The starting design was an antibody Fv that had no reliably predicted way of sitting on its target, protein RnfH from Cereibacter sphaeroides. Structures and binding changes alike were computed, not measured in the lab.

Target sequence: MIVGVAYAKPTVQVWKHVDVPEGTSAREAIERSGLLAQFPEIDLEVNKVGIFGAICPLDRTLAEGDRVEIYRPIHPEAELLEKKR

Starting design: VH: EVQLVQSGAEVKKPGASVKVSCKASGYTITDYASHWVRQAPGQGLEWIGGISLLFDTTKYRQKFQGRVTMTADTSTSTVYMELSSLRSEDTAVYYCARFLGLLFPGNFGNSFGVWGQGTLVTVSS VL: DVQVTQSPSSLSASVGDRVTITCRSSQSEDEEYGELQLSWYLHKPGKAPQLLIYEASKRASGVPDRFSGSGSGTDFTLTISSLQPEDFATYYCMQAYDGTWTFGQGTKVEIK

Antibody residues are marked HC (heavy chain) or LC (light chain), and unmarked residues belong to the target. Numbering runs sequentially along each chain. Every step was built on the parent, meaning the best design up to that point.

Step 1 combined HC Phe55Ile, HC Lys59Glu and LC Gln37Ile. Predicted binding strength seemed lower than for the parent. The replacements removed a ring and reversed a charge in CDR-H2, and made a polar CDR-L1 position hydrophobic. Neither design docked convincingly, so no contacts could explain the loss.

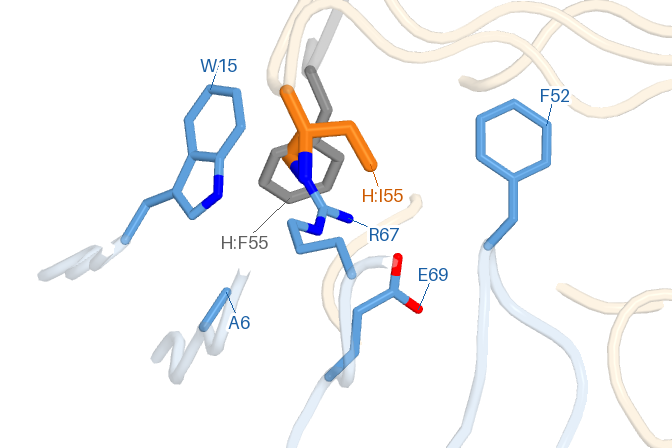
HC Phe55Ile is shown with the old side chain in gray, the new one in orange, and target Ala6, Trp15, Phe52, Arg67 and Glu69 in blue. Throughout, dashed lines are the polar contacts of just the one model drawn; the text goes by what most predictions agree on, which may be fewer bonds.

With HC Phe99Gly, HC Pro105Tyr and HC Phe108Gly in step 2, modelled binding suffered. Adding glycines and removing a proline may have loosened CDR-H3, but there was still no dependable pose to check that against. The starting design remained the parent.

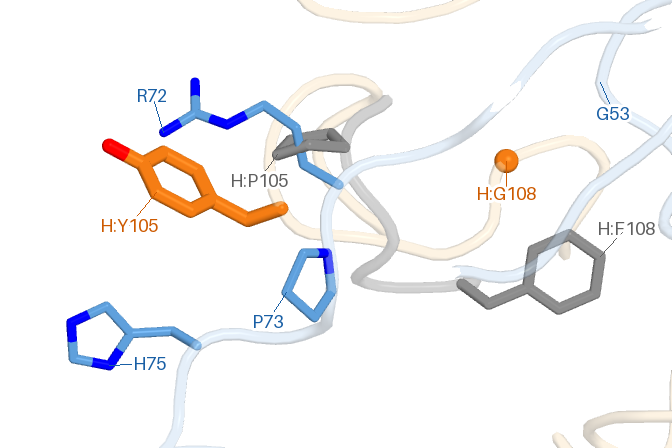
HC Pro105Tyr and HC Phe108Gly appear with Gly53, Arg72, Pro73 and His75, with the old binder overlaid on the new pose.

In step 3, the computed effect of HC Ala33Leu and HC Gly106Ser on binding was positive, and both were carried forward. The Fv now had a defined pose. HC Leu33 in CDR-H1 lay against Phe52, an aromatic loop residue well suited to a larger aliphatic partner, while HC Ser106 only grazed Arg72. Either replacement could have settled the pose.

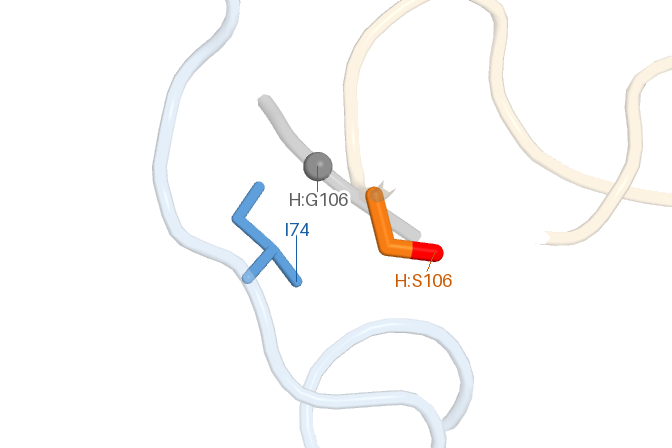
HC Gly106Ser appears with Ile74, with the old binder overlaid on the new pose.

Step 4 tested HC Ile51Asn, HC Lys59Leu and HC Gly101Asn; the predicted verdict was detrimental. Little changed locally: HC 51 still brushed Phe52, HC 59 still leaned on it, and HC 101 had no lasting partner. The pose moved, however, and LC Gly99 lost its backbone hydrogen bond to Ile51, which suggested an indirect effect on how the loops sat.

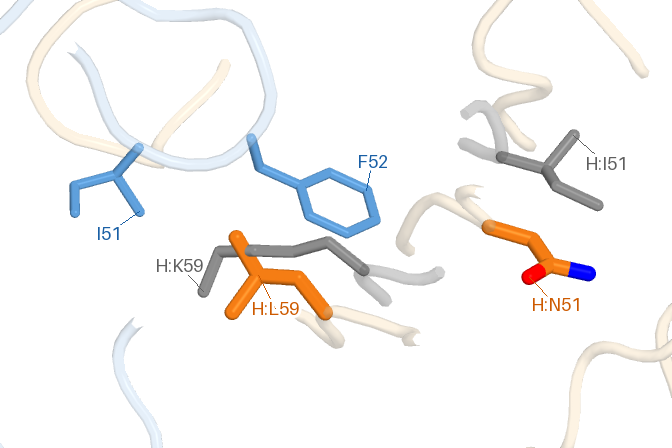
HC Lys59Leu and HC Ile51Asn are shown with target Ile51 and Phe52.

Step 5 brought HC Phe104Tyr, HC Pro105Tyr and HC Asn110Ser, which amounted to a large upgrade to predicted binding and gave the new parent. The Fv resettled, with the HC 104 ring leaving Glu69 and Tyr71 for Ala8, Lys9 and Pro10, and its backbone pairing with that of Arg72. HC Tyr105 rested against Arg72, which the proline had only skimmed. HC Ser110 turned a glancing contact into a hydrogen bond to the Gly53 backbone, and CDR-H2 gained hydrogen bonds to Trp15 and Arg67. The benefit probably came from this wider fit, and no single replacement could be credited.

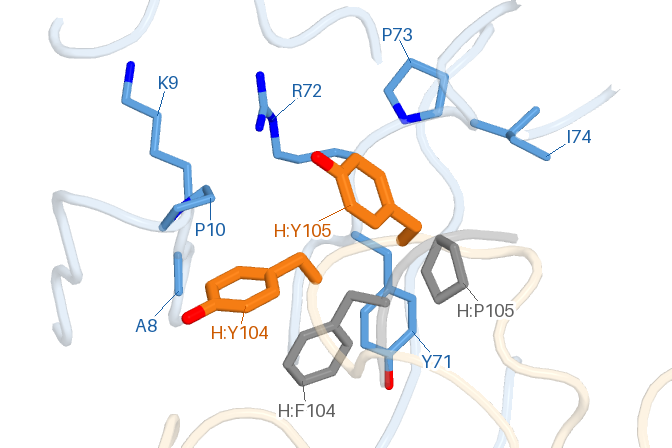
HC Phe104Tyr and HC Pro105Tyr are shown with Ala8 through Pro10 and Tyr71 through Ile74.

Introduced into that parent in step 6, HC Phe55Leu, HC Asp56Ile and LC Gln37Leu produced no net change in computed binding and were not kept. HC Leu55 gave up Ala6, Tyr7, Ala8 and Tyr71 but reached Trp15, while HC Ile56 let go of Trp15 and its bond to Arg67. LC Leu37 stayed against Ala54 and Ile55 without the hydrogen bond to the Ile55 backbone. New packing, including LC Trp101 on Phe52, may have compensated.

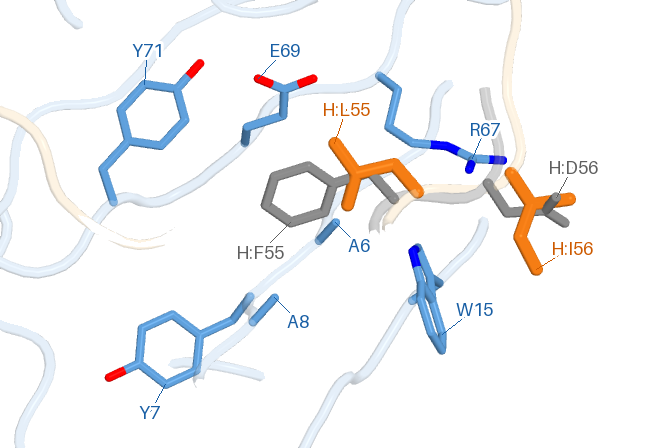
HC Phe55Leu and HC Asp56Ile are shown with Ala6 through Ala8, Trp15, Arg67, Glu69 and Tyr71.

For the step 7 variant, with HC His35Met, HC Phe55Leu and LC Tyr33Val, predicted binding seemed weaker than for the parent. HC Met35 stayed at the edge of Phe52, and LC Val33 kept Ile55, Cys56 and Pro57. HC Leu55 again shed most of the ring's packing, this time without gaining Trp15, which might account for the different result.

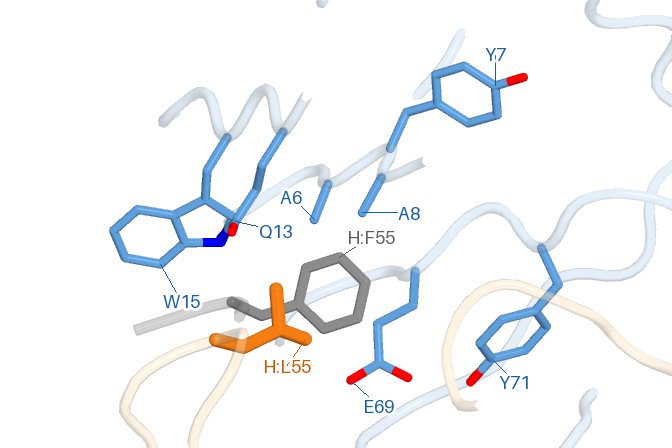
HC Phe55Leu is shown with Ala6 through Ala8, Gln13, Trp15, Glu69 and Tyr71.

When step 8 applied HC Leu54Ile, HC Tyr105Pro and LC Gln37Leu, modelled binding suffered. In a shifted pose, the restored proline met Lys48, Pro73 and Ile74 instead of Arg72. HC Ile54 traded its backbone bond to Trp15 for one to Gln13, LC Leu37 held only Ala54, and CDR-H2 lost backbone bonds to Arg67. Much of the fit from step 5 appeared to have come undone.

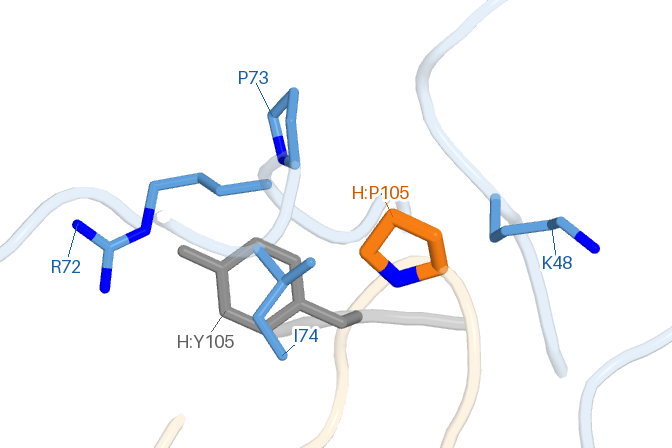
HC Tyr105Pro appears with Lys48, Arg72, Pro73 and Ile74, with the old binder overlaid on the new pose.

In step 9, the effect of HC Ser52Ile, HC Tyr105Val and HC Phe108Gly on predicted binding was strongly negative. HC Ile52 pressed more closely on Phe52, and HC Val105 kept Arg72 and added Ile74. Glycine at HC 108, though, retained none of the ring's contacts with Gly53, Ile55 and Tyr71, and the pose moved. The missing ring was a plausible cause, as was the branched bulk at HC 52.

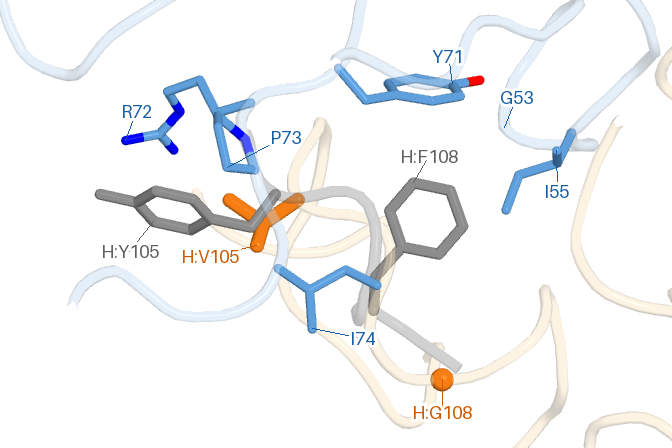
HC Tyr105Val and HC Phe108Gly are shown with Gly53, Ile55 and Tyr71 through Ile74.

Step 10 tried HC Ser52Gln, HC Asn107Ser and LC Gln37Asn; the computed verdict was beneficial, and this variant became the parent. HC Gln52 added a faint touch on Arg67 to that on Phe52, and HC Ser107 stayed on Ile74. LC Asn37 left Ala54 but still bonded to the Ile55 backbone with its shorter amide. These modest changes did not clearly explain the gain. It may have helped that HC Phe55 moved from Tyr7 onto Gln13, Val14 and Trp15.

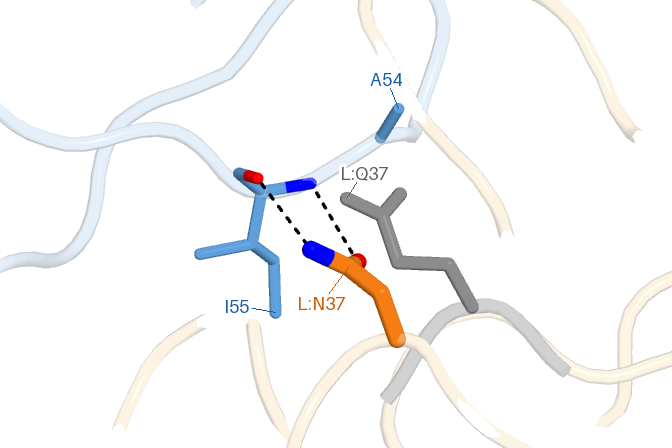
LC Gln37Asn is shown with Ala54 and Ile55.

Step 11, made up of HC Leu54Gly, HC Tyr104Leu and HC Ser110Ile, was a severe downgrade to expected binding. HC Gly54 had almost no hold left on Gln13, and HC Ile110 swapped the Gly53 hydrogen bond for packing on Ile55. HC Leu104 kept the backbone pairing with Arg72 and touched Tyr71 in place of Ala6. A floppier CDR-H2, the lost ring or crowding at HC 110 could each have contributed.

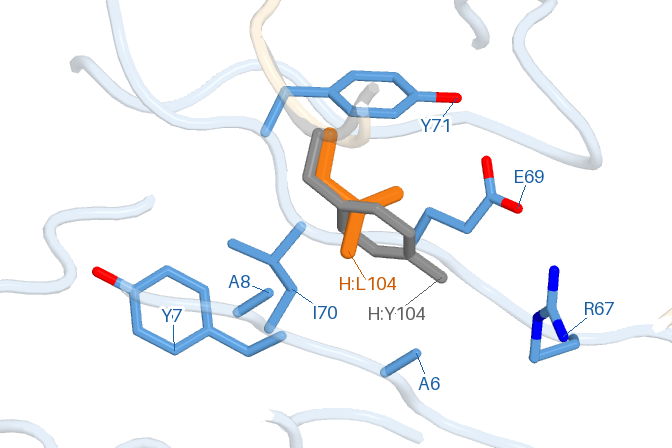
HC Tyr104Leu is shown with Ala6 through Ala8, Arg67 and Glu69 through Tyr71.

Added to the parent in step 12, HC Tyr32Arg and HC Phe99Gln left predicted binding about where it was and were set aside. HC Arg32 turned a slight contact with Glu82 into a salt bridge, but also came near the positive Arg85. HC Gln99 hydrogen-bonded to the Gly53 backbone where the ring had packed, while HC Ser110 lost its own bond there. Both looked like even trades.

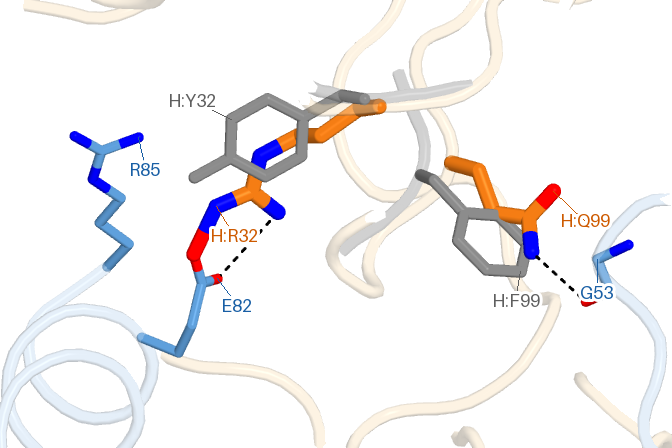
HC Tyr32Arg and HC Phe99Gln are shown with Gly53, Glu82 and Arg85.

Step 13 joined HC Gln52Trp, HC Lys59Phe and LC Tyr33Met. Modelled binding strength came out far lower than for the parent. HC Phe59 and LC Met33 kept their predecessors' partners, whereas HC Trp52 spread over Phe52, Gly53, Arg67 and Glu69. Meanwhile HC Leu33 came off Phe52, and HC Phe55 off Gln13 and Val14. The big indole probably made its contacts at its neighbours' expense.

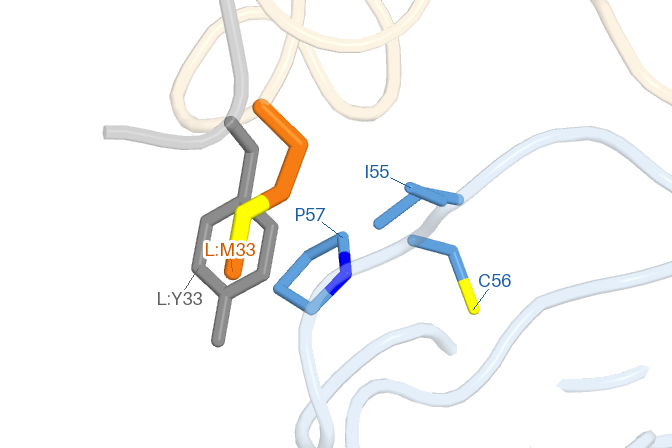
LC Tyr33Met is shown with Ile55, Cys56 and Pro57.

As for HC Leu102Tyr and LC Glu29Asp in step 14, computed binding was essentially unaffected, so the parent stood. HC Tyr102 left Ala78 to lie against His75 and hydrogen-bond to Glu77, with no evident benefit. LC Asp29 preserved the salt bridge to Arg60, which either acid could apparently reach.

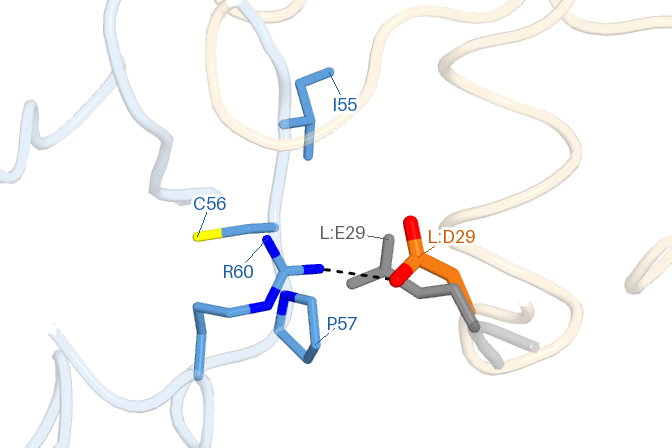
LC Glu29Asp is shown with Ile55, Cys56, Pro57 and Arg60.

In step 15, HC Tyr104His, LC Tyr33Leu and LC Gly99Ile had a negative effect on predicted binding. The smaller HC His104 kept Ala8 and the Arg72 backbone bond but lost Ala6, Tyr7 and Glu69. LC Leu33 slipped off Ile55. LC Ile99 sat against Ile51 and Phe52 without glycine's backbone hydrogen bond, perhaps because a branched side chain hindered that close approach.

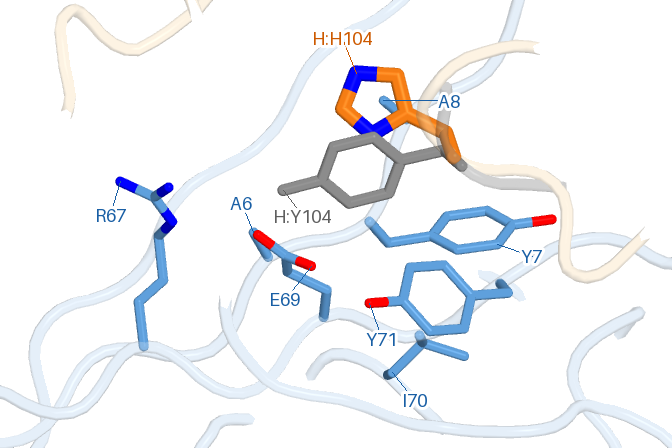
HC Tyr104His is shown with Ala6 through Ala8, Arg67 and Glu69 through Tyr71.

Step 16 evaluated HC Thr57Tyr and HC Leu100Lys; the modelled verdict was detrimental. HC Tyr57 added Phe52 to its packing on Trp15 and Arg67 but lacked threonine's hydrogen bond to Arg67. HC 100 remained marginal to Glu82. HC Tyr104 also lost Ala6 and Tyr7, so the added bulk may have disturbed the fit along the target's strands.

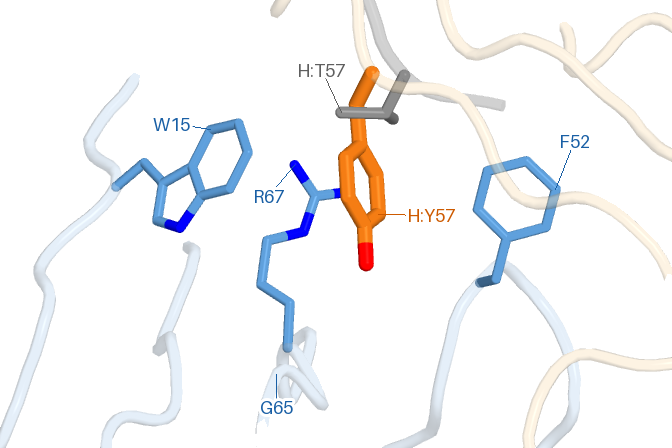
HC Thr57Tyr is shown with Trp15, Phe52, Gly65 and Arg67.

Step 17 paired LC Tyr33Asp with LC Glu35Tyr, a neutral change for expected binding that was not adopted. LC Asp33 abandoned Ile55, Cys56 and Pro57 for a salt bridge with Lys48, while LC 35 had no stable contact before or after. Charge pairing seemed able to stand in for aromatic packing here.

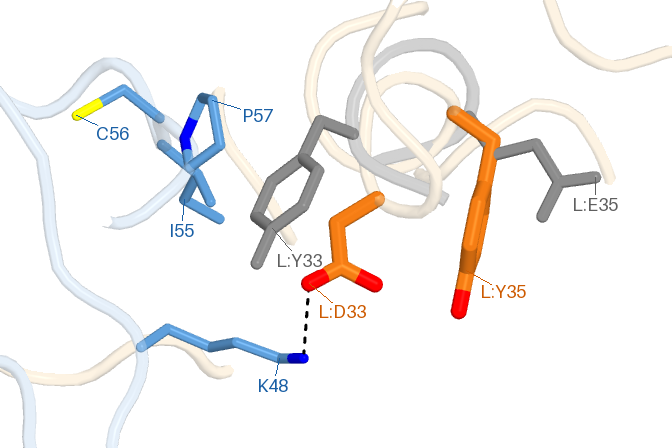
LC Tyr33Asp and LC Glu35Tyr are shown with Lys48, Ile55, Cys56 and Pro57.

Placed in the parent in step 18, LC Glu29Leu and LC Leu36Lys produced no net change in predicted binding and were dropped. LC Leu29 lost the Arg60 salt bridge, and LC Lys36 kept Ile55 while bringing a positive charge near Lys48. Such tolerance suggested that these charges mattered little, possibly because water screened them.

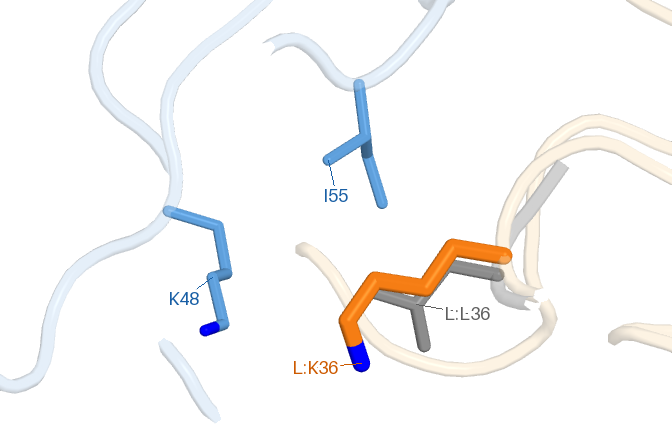
LC Leu36Lys is shown with Lys48 and Ile55.

For the step 19 variant, with HC Gln52Trp, HC Phe99Val and LC Asn37Tyr, computed binding seemed far weaker than for the parent. HC Trp52 pressed on Phe52 and Glu69, and HC Phe55 again lost Gln13 and Val14, consistent with crowding. HC Val99 no longer reached Gly53, and LC Tyr37 lost both the packing and the hydrogen bond at Ile55.

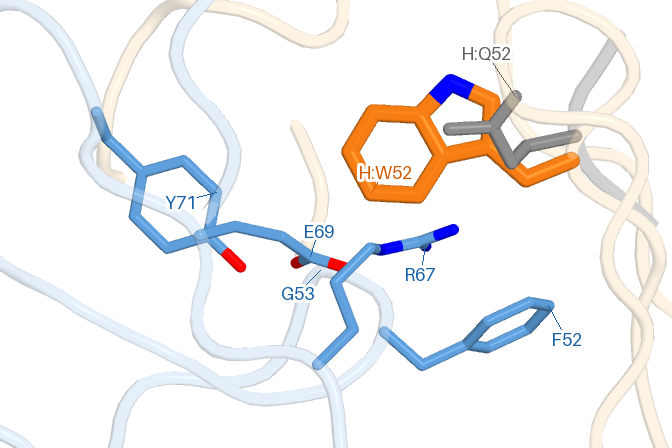
HC Gln52Trp is shown with Phe52, Gly53, Arg67, Glu69 and Tyr71.

The best design overall was the one from step 10, with a confidently modelled interface and far better predicted binding than the start. It carried HC Ala33Leu, HC Ser52Gln, HC Phe104Tyr, HC Pro105Tyr, HC Gly106Ser, HC Asn107Ser, HC Asn110Ser and LC Gln37Asn.

Final design: VH: EVQLVQSGAEVKKPGASVKVSCKASGYTITDYLSHWVRQAPGQGLEWIGGIQLLFDTTKYRQKFQGRVTMTADTSTSTVYMELSSLRSEDTAVYYCARFLGLLYYSSFGSSFGVWGQGTLVTVSS VL: DVQVTQSPSSLSASVGDRVTITCRSSQSEDEEYGELNLSWYLHKPGKAPQLLIYEASKRASGVPDRFSGSGSGTDFTLTISSLQPEDFATYYCMQAYDGTWTFGQGTKVEIK

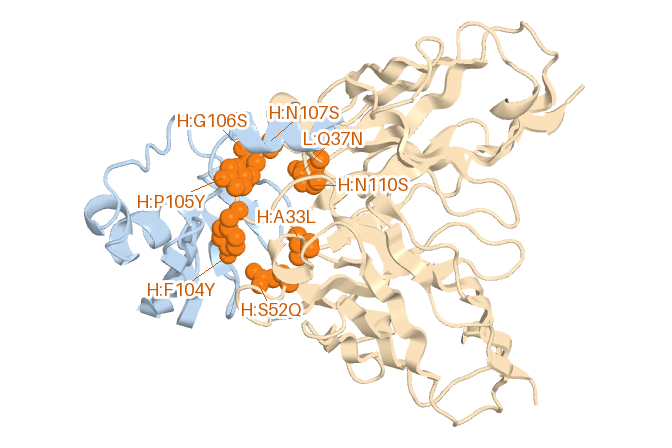
The whole final complex is shown with the target in pale blue, the binder in pale orange and the side chains that differ from the start as orange spheres.

Because replacements always came in groups, the preferences at single positions remained inferences. On the target's strands, the predictions favored broad aromatic side chains: HC Phe55 across Ala6 and Gln13 through Trp15, and HC Tyr104 across Ala6 through Ala8 and Glu69, with the small hydroxyl-bearing HC Thr57 bonding to Arg67. Along the Arg72 loop, they favored backbone pairing from HC Tyr104 and HC Ser106, with the rings of HC Tyr105 on Arg72 and HC Phe108 on Ile74.

From Ile51 to Ile55, they favored hydrophobic cover for Phe52, supplied by HC Leu33 and LC Trp101, alongside small residues that could hydrogen-bond to the target's backbone: LC Gly99, HC Ser110 and LC Asn37. Each of those bonds was lost in some neutral variant, so none looked indispensable alone.

The predictions ran against bulky hydrophobic residues at HC 52, glycine at HC 108, smaller side chains at HC 104, and larger ones at HC 57, HC 110 or LC 99. Adjusting charges around Lys48, Arg60 and Glu82 brought no net gain. Overall, they favored keeping the aromatic contacts seated and their neighbours slim enough to leave them room.